# Fitting an antibody Fv to a helical phage protein

The surface covered by this antibody is largely helical, mixing aromatic and aliphatic side chains with charged ones. It belongs to the target, a phage protein from bacteria. All structures and binding effects described here come from computation rather than measurement.

Target sequence: MNYEKYNGWSNYATWRINLELFSDMDVTDYFDELPTTEMLEEYVENVVFDYAGHFGLVEDYARAFLNNVNYYEILEHIKENYEHDKATENEE

Starting antibody: VH: EVKLVESGGGLVQPGGSLTLSCATSGFTSLLAIEYWVRQTPEKRLEWVAYIFELFGVTYYSDAVKGRFTISRDNAKNTLFLQMSRLKSEDTAVYYCARKEPFLRDYWGQGTSVTVSS VL: DVVMTQTPLSLPVSLGDQASISCRSSQSLLDSNGTNALHWYLQKPGQSPKLLIYKASNRISGVPDRFSGSGSGTDFTLKISRVEAEDLGVYFCSQSNKNSPPTFGGGTKLEIK

Co-folded model of the target and the binder:
């Protein structure tokens, strides 16, 4: 099994976080703007540690998992969706 | 709405085995910790086991370690507790529960397990 | 493991009274972010436990403001300013300290005198 790319993403963690948190979200409506990587990271950490931070060893696993997330890659996907949405908005 | 329904409880002799099921529905995310808590006849609450599927980890209380196995079938949205070498002190109502982000905490209604000769 | 000690074990009250329930932990539950990993549950007769208070003092949505939680470190209190019939049942504190498995207090039964 090749773990360098996963379903077209840099790694499993990046693919999984995008799938679970952003794939069904209208991200610009949630943030009221196009987010920065820092805003994405803060959101993901808040969501994950809100429930995982109550279980010691699970928290350590969550932290190690999130250290592998490529937030620039997720942001690029969001930007592509934002540009697509703007293009469809300009059609009639 | 998130819904948890336990089943599989019953009367069993010491040394016996039993598998509990928890049918889960109304969610689309694996960002959760799912777990079993039991309530003894004295009404004390004791955690039993946790599963955190996203990270592939499980944890067990010392009272059940080596005898119980927690698992999840994601295709069926069902959490399991396989219990073996049951003892009288395992007699309890067993609740499945799910903790999600944003202060969401869900419990089933419980299934009763009695270990008696 | 963190031992949680609740007092009293039984709390008889009249409707409209104030009720106060104590929970003490064997270790500090205060984290480096200034929050306490202490939670309160109510189990009404015939029901499963339901979360009332999260992180010592934060009421869960739908919980009346007559419930208040306070305390820090090892000593915590749940207060009910005016007990109503729907408040009767068994109250449990629990801890979720990140370095230990979760544990529960022994419960406090709130009942009519």
């Amino acid at each position: 099994m090749n773990y360098e790319k996963y379903n077209g993403w840099s790694n499993y963690a990046t693919w999984r976080i995008n799938l679970e948190l952003f794939s069904d979200m209208d991200v610009t409506d949630y943030f009221d703007e196009l987010p920065t990587t820092e805003m994405l990271e803060e959101y993901v950490e808040n969501v994950v540690f809100d429930y995982a931070g109550h279980f010691g060893l699970v928290e350590d696993y969550a932290r190690a998992f999130l250290n592998n997330v490529n937030y620039y890659e997720i942001l690029e996907h969001i930007k592509e969706n934002y540009e697509h949405d703007k293009a469809t908005e300009n059609e009639e | 709405e998130v819904k948890l329904v336990e089943s599989g409880g019953g009367l069993v002799q010491p040394g016996g085995s039993l598998t509990l099921s928890c049918a889960t529905s109304g969610f689309t995310s694996l960002l959760a910790i799912e777990y079993w808590v039991r309530q003894t006849p004295e009404k004390r609450l004791e955690w039993v086991a946790y599963i955190f599927e996203l990270f592939g980890v499980t944890y067990y209380s010392d009272a059940v370690k080596g005898r119980f196995t927690i698992s999840r079938d994601n295709a069926k949205n069902t959490l399991f507790l396989q219990m073996s070498r049951l003892k009288s002190e395992d007699t309890a109502v067993y609740y499945c529960a799910r903790k999600e982000p944003f202060l969401r905490d869900y419990w089933g209604q419980g299934t009763s397990v009695t270990v008696s000769s | 493991d963190v031992v949680m000690t609740q007092t009293p074990l039984s709390l008889p009250v009249s409707l409209g009274d104030q009720a106060s329930i104590s929970c003490r932990s064997s270790q500090s539950l205060l984290d480096s972010n200034g929050t306490n990993a202490l939670h309160w549950y109510l189990q009404k007769p015939g029901q499963s436990p339901k979360l009332l208070i999260y992180k010592a003092s934060n009421r869960i949505s739908g919980v009346p403001d007559r419930f208040s939680g306070s305390g820090s470190g090892t000593d915590f209190t749940l207060k009910i300013s005016r007990v109503e019939a729907e408040d009767l049942g068994v109250y449990f504190c629990s801890q979720s300290n990140k370095n230990s498995p979760p544990t529960f207090g022994g419960g406090t039964k709130l009942e009519i005198k």

H: and L: mark the antibody's heavy and light chains, and unprefixed residues are the target's. Numbering is sequential along each chain. Every mutant is built on the working design, the best so far, and its changes are kept only where stated.

## The surface around Tyr51

How should H:p.Ile33Tyr rank against the working design? Below it, in predicted binding. In CDR-H1, H:Ile33 rests against Tyr51 and Phe55, whereas the mutant cannot be placed reliably. A tyrosine ring may be too bulky for that space.

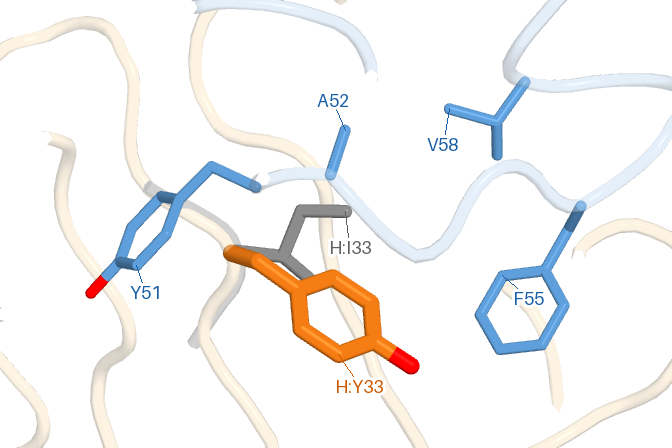
H:p.Ile33Tyr, with the old side chain gray, the new one orange, and target residues Tyr51, Ala52, Phe55 and Val58 blue. Dashes in these pictures mark polar contacts in a single prediction; the text follows the consensus of the predictions, so the two can differ.

Would H:p.Phe102Leu make a stronger or weaker binder? Weaker, by prediction. H:Phe102 in CDR-H3 touches Val47 and hydrogen-bonds to Asp50 through its backbone. Leucine yields no dependable binding geometry, leaving the cause unclear.

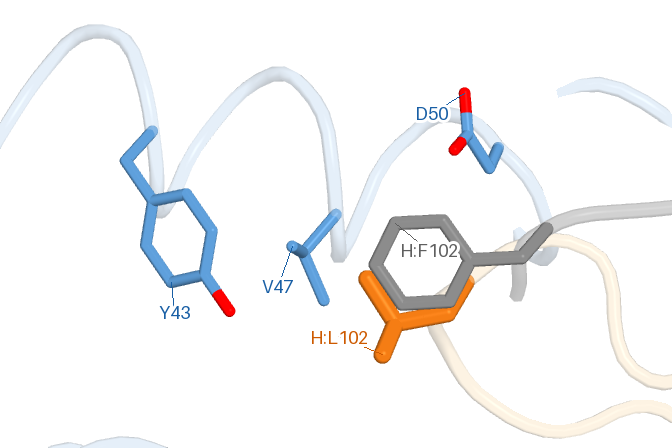
H:p.Phe102Leu beside Tyr43, Val47 and Asp50.

Would H:p.Lys99Phe lose grip on the target? No, its modelled grip tightens, and the change is kept. This CDR-H3 position trades lysine's contact with Phe55 for packing against Tyr51 and His54, while L:Leu51 replaces L:Tyr54 against His54. An uncharged, hydrophobic side chain probably suits these rings better.

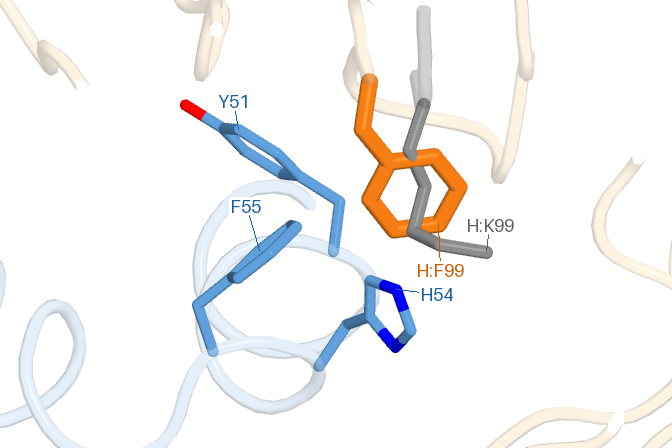
H:p.Lys99Phe among Tyr51, His54 and Phe55.

Would ordering H:p.Phe52Tyr/L:p.Lys98Leu give you a better binder? No, a worse one is expected. In CDR-H2, the tyrosine keeps phenylalanine's Val58 contact, packs more widely and hydrogen-bonds to the backbone of Ala52 and Phe55. In CDR-L3, the leucine still touches Gly56 but loses lysine's salt bridges to Glu59 and Asp60. That loss may outweigh the gains, though neither change is tested alone.

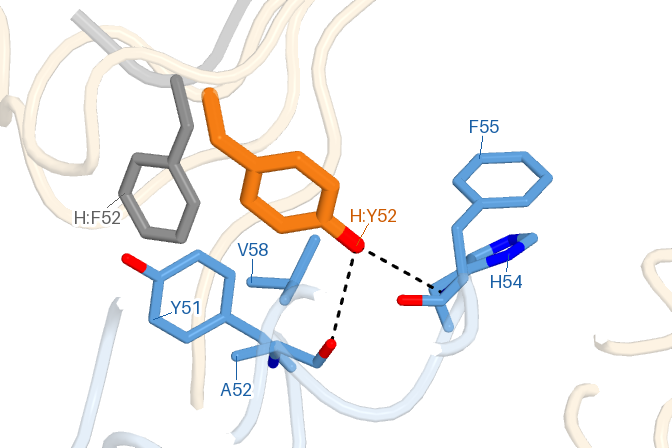
H:p.Phe52Tyr with Tyr51, Ala52, Phe55 and Val58.

## Arg16, Glu20 and their surroundings

Is H:p.Leu54Val/H:p.Phe102Arg likely to strengthen binding? Yes, the prediction favors it, and both changes are kept. H:Val54 in CDR-H2 retains leucine's contacts with Arg16 and Phe65 but leaves Tyr12. H:Arg102 gives up Val47 and only grazes Asp50. Elsewhere, framework residue H:Trp47 gains His54 and Phe55, and H:Phe55 reaches Val48. The benefit may lie in this repacking, but neither change can be credited separately.

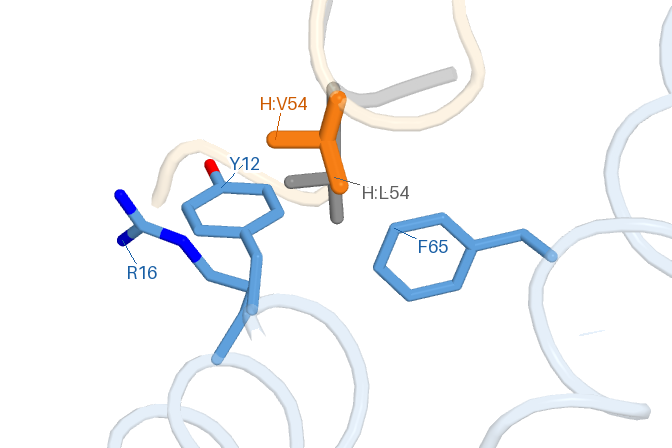
H:p.Leu54Val near Tyr12, Arg16 and Phe65.

Is H:p.Leu30Glu an improvement? No, it is a predicted step backward. This CDR-H1 residue keeps its backbone hydrogen bond to Glu20 and adds contact with Arg16, while H:Trp47 loses His54. A carboxylate so near Glu20 may cost more than the new contact returns.

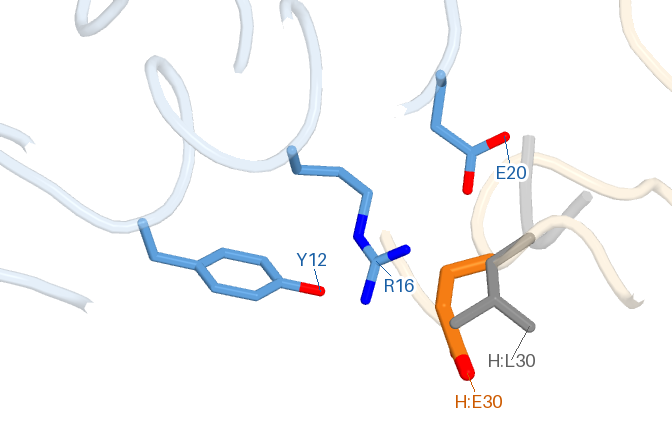
H:p.Leu30Glu alongside Tyr12, Arg16 and Glu20.

Where does H:p.Ser29Met rank in computed binding? Below the working design. Serine in CDR-H1 hydrogen-bonds to Glu20, whereas methionine merely lies against it. H:Arg102 gains a hydrogen bond to Tyr43, but packing is lost elsewhere. The carboxylate of Glu20 probably prefers a hydroxyl partner to a nonpolar one.

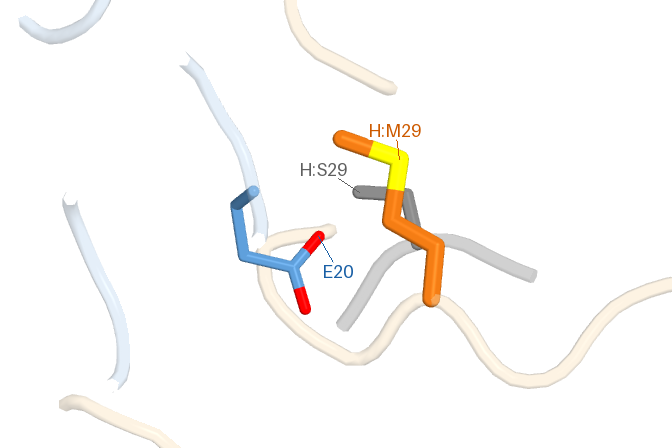
H:p.Ser29Met next to Glu20.

Would you call H:p.Val54Gln a stronger or weaker binder? Far weaker, as modelled. Valine sits against Arg16 and Phe65, and glutamine leaves the antibody's placement uncertain. Since leucine and valine both pack here, the site seems to favor a nonpolar side chain over an amide.

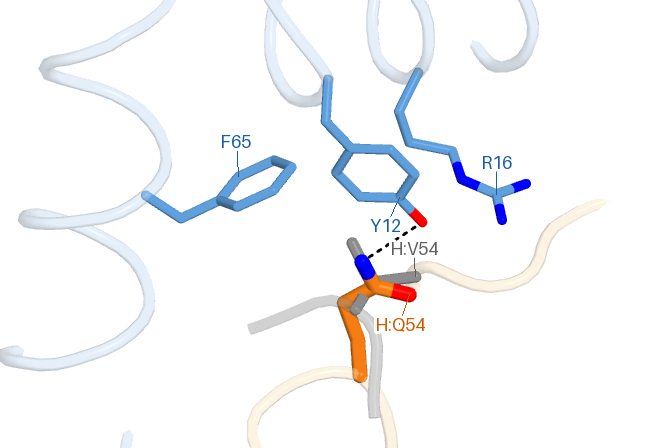
H:p.Val54Gln with Tyr12, Arg16 and Phe65.

## The stretch from Val47 to Tyr61

Would H:p.Phe99Leu loosen the antibody's grip? No, its predicted grip stays about the same, and H:Phe99 remains in the working design. Leucine touches Tyr51 and His54 just as phenylalanine does. This suggests that the advantage over lysine comes from hydrophobic packing and needs no aromatic ring.

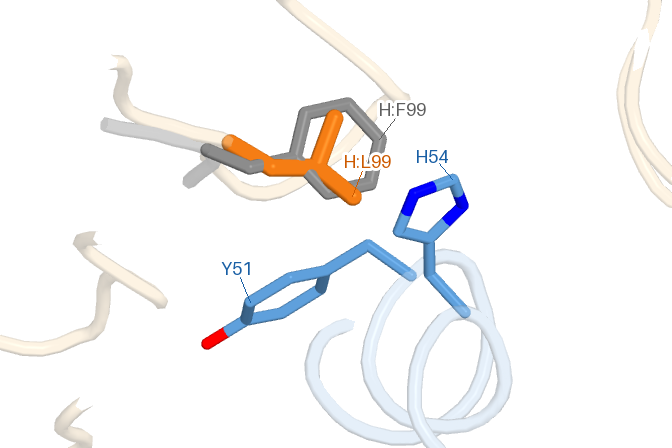
H:p.Phe99Leu beside Tyr51 and His54.

Would choosing H:p.Phe52Tyr/L:p.Asn33Tyr get you a better binder? No, a worse one, by prediction. H:Tyr52 keeps Val58 but exchanges Tyr51 for Ala52. In CDR-L1, L:Tyr33 packs against and hydrogen-bonds to Glu59, which asparagine hardly reaches. Meanwhile, H:Ile33 loses Tyr51 and Val58. Both mutants containing H:Tyr52 fall behind, which casts suspicion on it without isolating its effect.

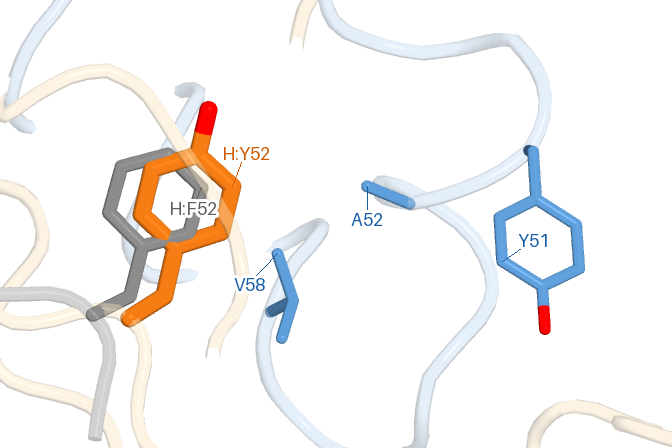
H:p.Phe52Tyr near Tyr51, Ala52 and Val58.

Is H:p.Gly56Val/H:p.Pro101Ser likely to strengthen binding? No, it is expected to weaken it greatly. H:Val56 in CDR-H2 only brushes Tyr61, as glycine does. In CDR-H3, serine keeps proline's Tyr51 contact but loses Val47, and L:Tyr54 loses hydrogen bonds to the backbone of Tyr51 and Gly53. Removing proline may alter the loop's shape, although replacing glycine could add strain of its own.

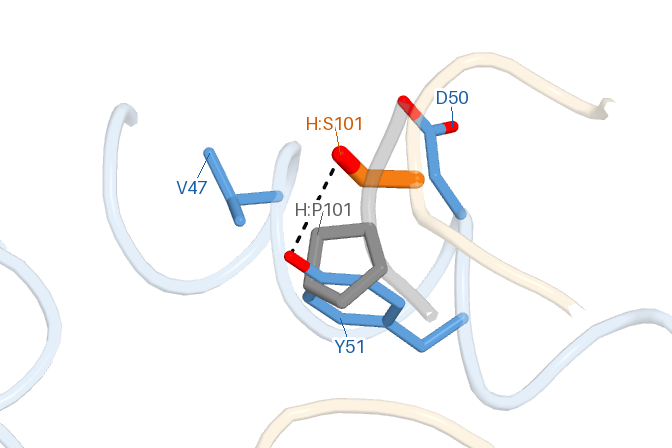
H:p.Pro101Ser with Val47, Asp50 and Tyr51.

Does H:p.Pro101Ile improve on the working design? No, computed binding takes a large step backward. Isoleucine preserves the contacts with Val47 and Tyr51, so these do not explain the drop. Other contacts shift, with H:Leu31 leaving Leu21 and H:Val54 leaving Arg16. Taken with the serine mutant, this suggests that proline's constrained backbone matters beyond its nonpolar surface.

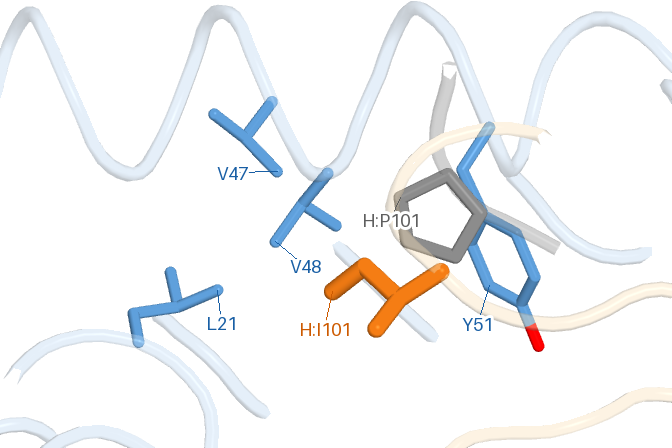
H:p.Pro101Ile among Leu21, Val47, Val48 and Tyr51.

How should L:p.Tyr54Trp be ranked? Below the working design in predicted binding. This framework tyrosine lies against Tyr51, Gly53 and His54 and hydrogen-bonds to their backbone. Tryptophan makes only glancing contact with Asp50, Tyr51 and His54, and H:Trp47 loses His54 and Phe55. The larger ring, lacking a hydroxyl, apparently fits this stretch of backbone less well.

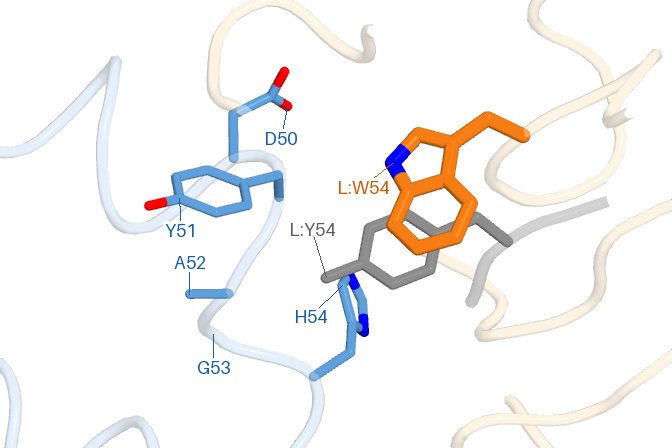
L:p.Tyr54Trp beside the target segment from Asp50 to His54.

## The surface beneath CDR-H2

Would H:p.Phe52His bind more strongly or more weakly? More strongly, as modelled, and the change is kept. Histidine preserves the packing against Tyr51 and Val58 and adds a hydrogen bond to Tyr51, although some contacts elsewhere disappear. Its compact ring may offer a polar partner at a spot where the longer tyrosine fits less comfortably.

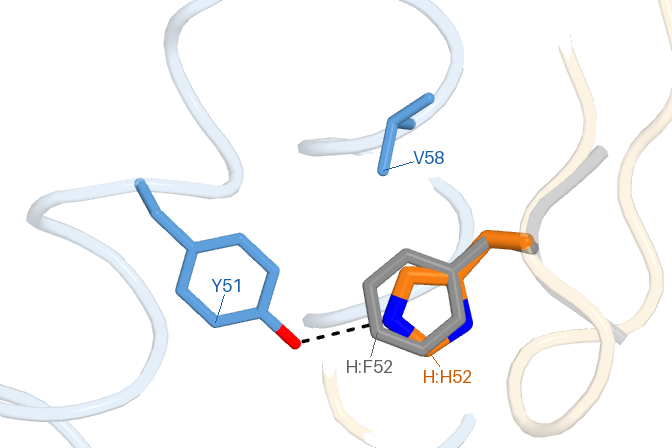
H:p.Phe52His next to Tyr51 and Val58.

Would H:p.Tyr50Lys lose grip on the target? Yes, its predicted grip loosens sharply. H:Tyr50 in CDR-H2 covers Phe55 and Val58, and no trustworthy complex emerges with lysine. Replacing a broad ring with a flexible, charged chain probably leaves this hydrophobic patch poorly matched.

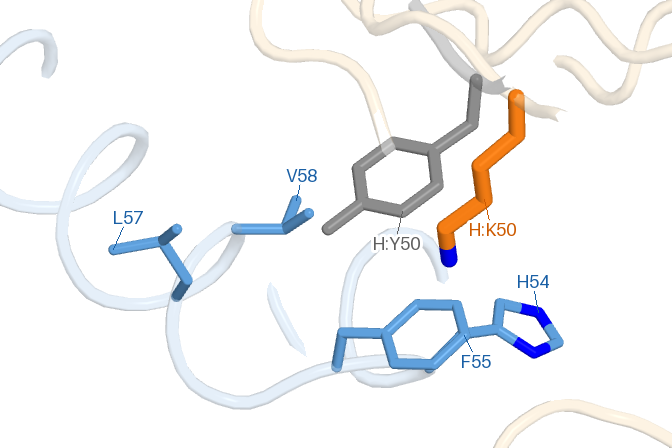
H:p.Tyr50Lys near His54, Phe55, Leu57 and Val58.

Would ordering H:p.Phe55Arg/H:p.Glu100Asp give you a better binder? No, a far worse one is predicted. H:Phe55 in CDR-H2 nestles among Val48, Tyr61, Ala62 and Phe65, while H:Glu100 in CDR-H3 scarcely meets Tyr51. The mutant cannot be positioned with confidence. Putting a charge into that nonpolar cluster is the likelier cause, but the two changes are not separated.

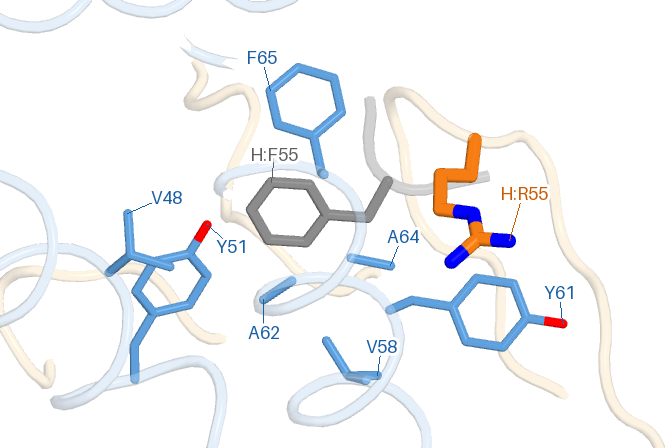
H:p.Phe55Arg, overlaid on the working design's pose, with Val48, Tyr61, Ala62 and Phe65.

## The whole interface

The best design carries H:p.Phe52His/H:p.Leu54Val/H:p.Lys99Phe/H:p.Phe102Arg. Its predicted binding is far better than the starting antibody's, and its interface is modelled with confidence.

Final antibody: VH: EVKLVESGGGLVQPGGSLTLSCATSGFTSLLAIEYWVRQTPEKRLEWVAYIHEVFGVTYYSDAVKGRFTISRDNAKNTLFLQMSRLKSEDTAVYYCARFEPRLRDYWGQGTSVTVSS VL: DVVMTQTPLSLPVSLGDQASISCRSSQSLLDSNGTNALHWYLQKPGQSPKLLIYKASNRISGVPDRFSGSGSGTDFTLKISRVEAEDLGVYFCSQSNKNSPPTFGGGTKLEIK

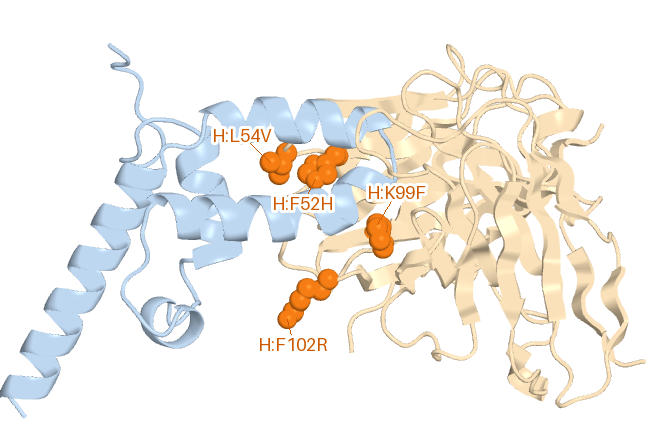
The final complex, with the target pale blue, the antibody pale orange and the side chains that differ from the start as orange spheres.

The predictions favor a mostly hydrophobic cover over Tyr51, His54, Phe55 and Val58. That means isoleucine at H:33, tyrosine at H:50, phenylalanine or leucine at H:99, and a compact, hydrogen-bonding histidine at H:52. Toward Phe65, they favor an aliphatic side chain at H:54 and probably the phenylalanine at H:55. Against Val47 and Tyr51, they favor proline at H:101.

Among polar contacts, the preferred partners are H:Ser29 for Glu20 and L:Tyr54 for the target backbone near Asp50. The salt bridge from L:Lys98 to Asp60 may also be worth preserving.

The predictions discourage charges or amides against the nonpolar patches, an acid beside Glu20, and bulkier rings at H:33 or L:54. Added local contacts are not enough on their own, so judge each change by what happens across the whole interface.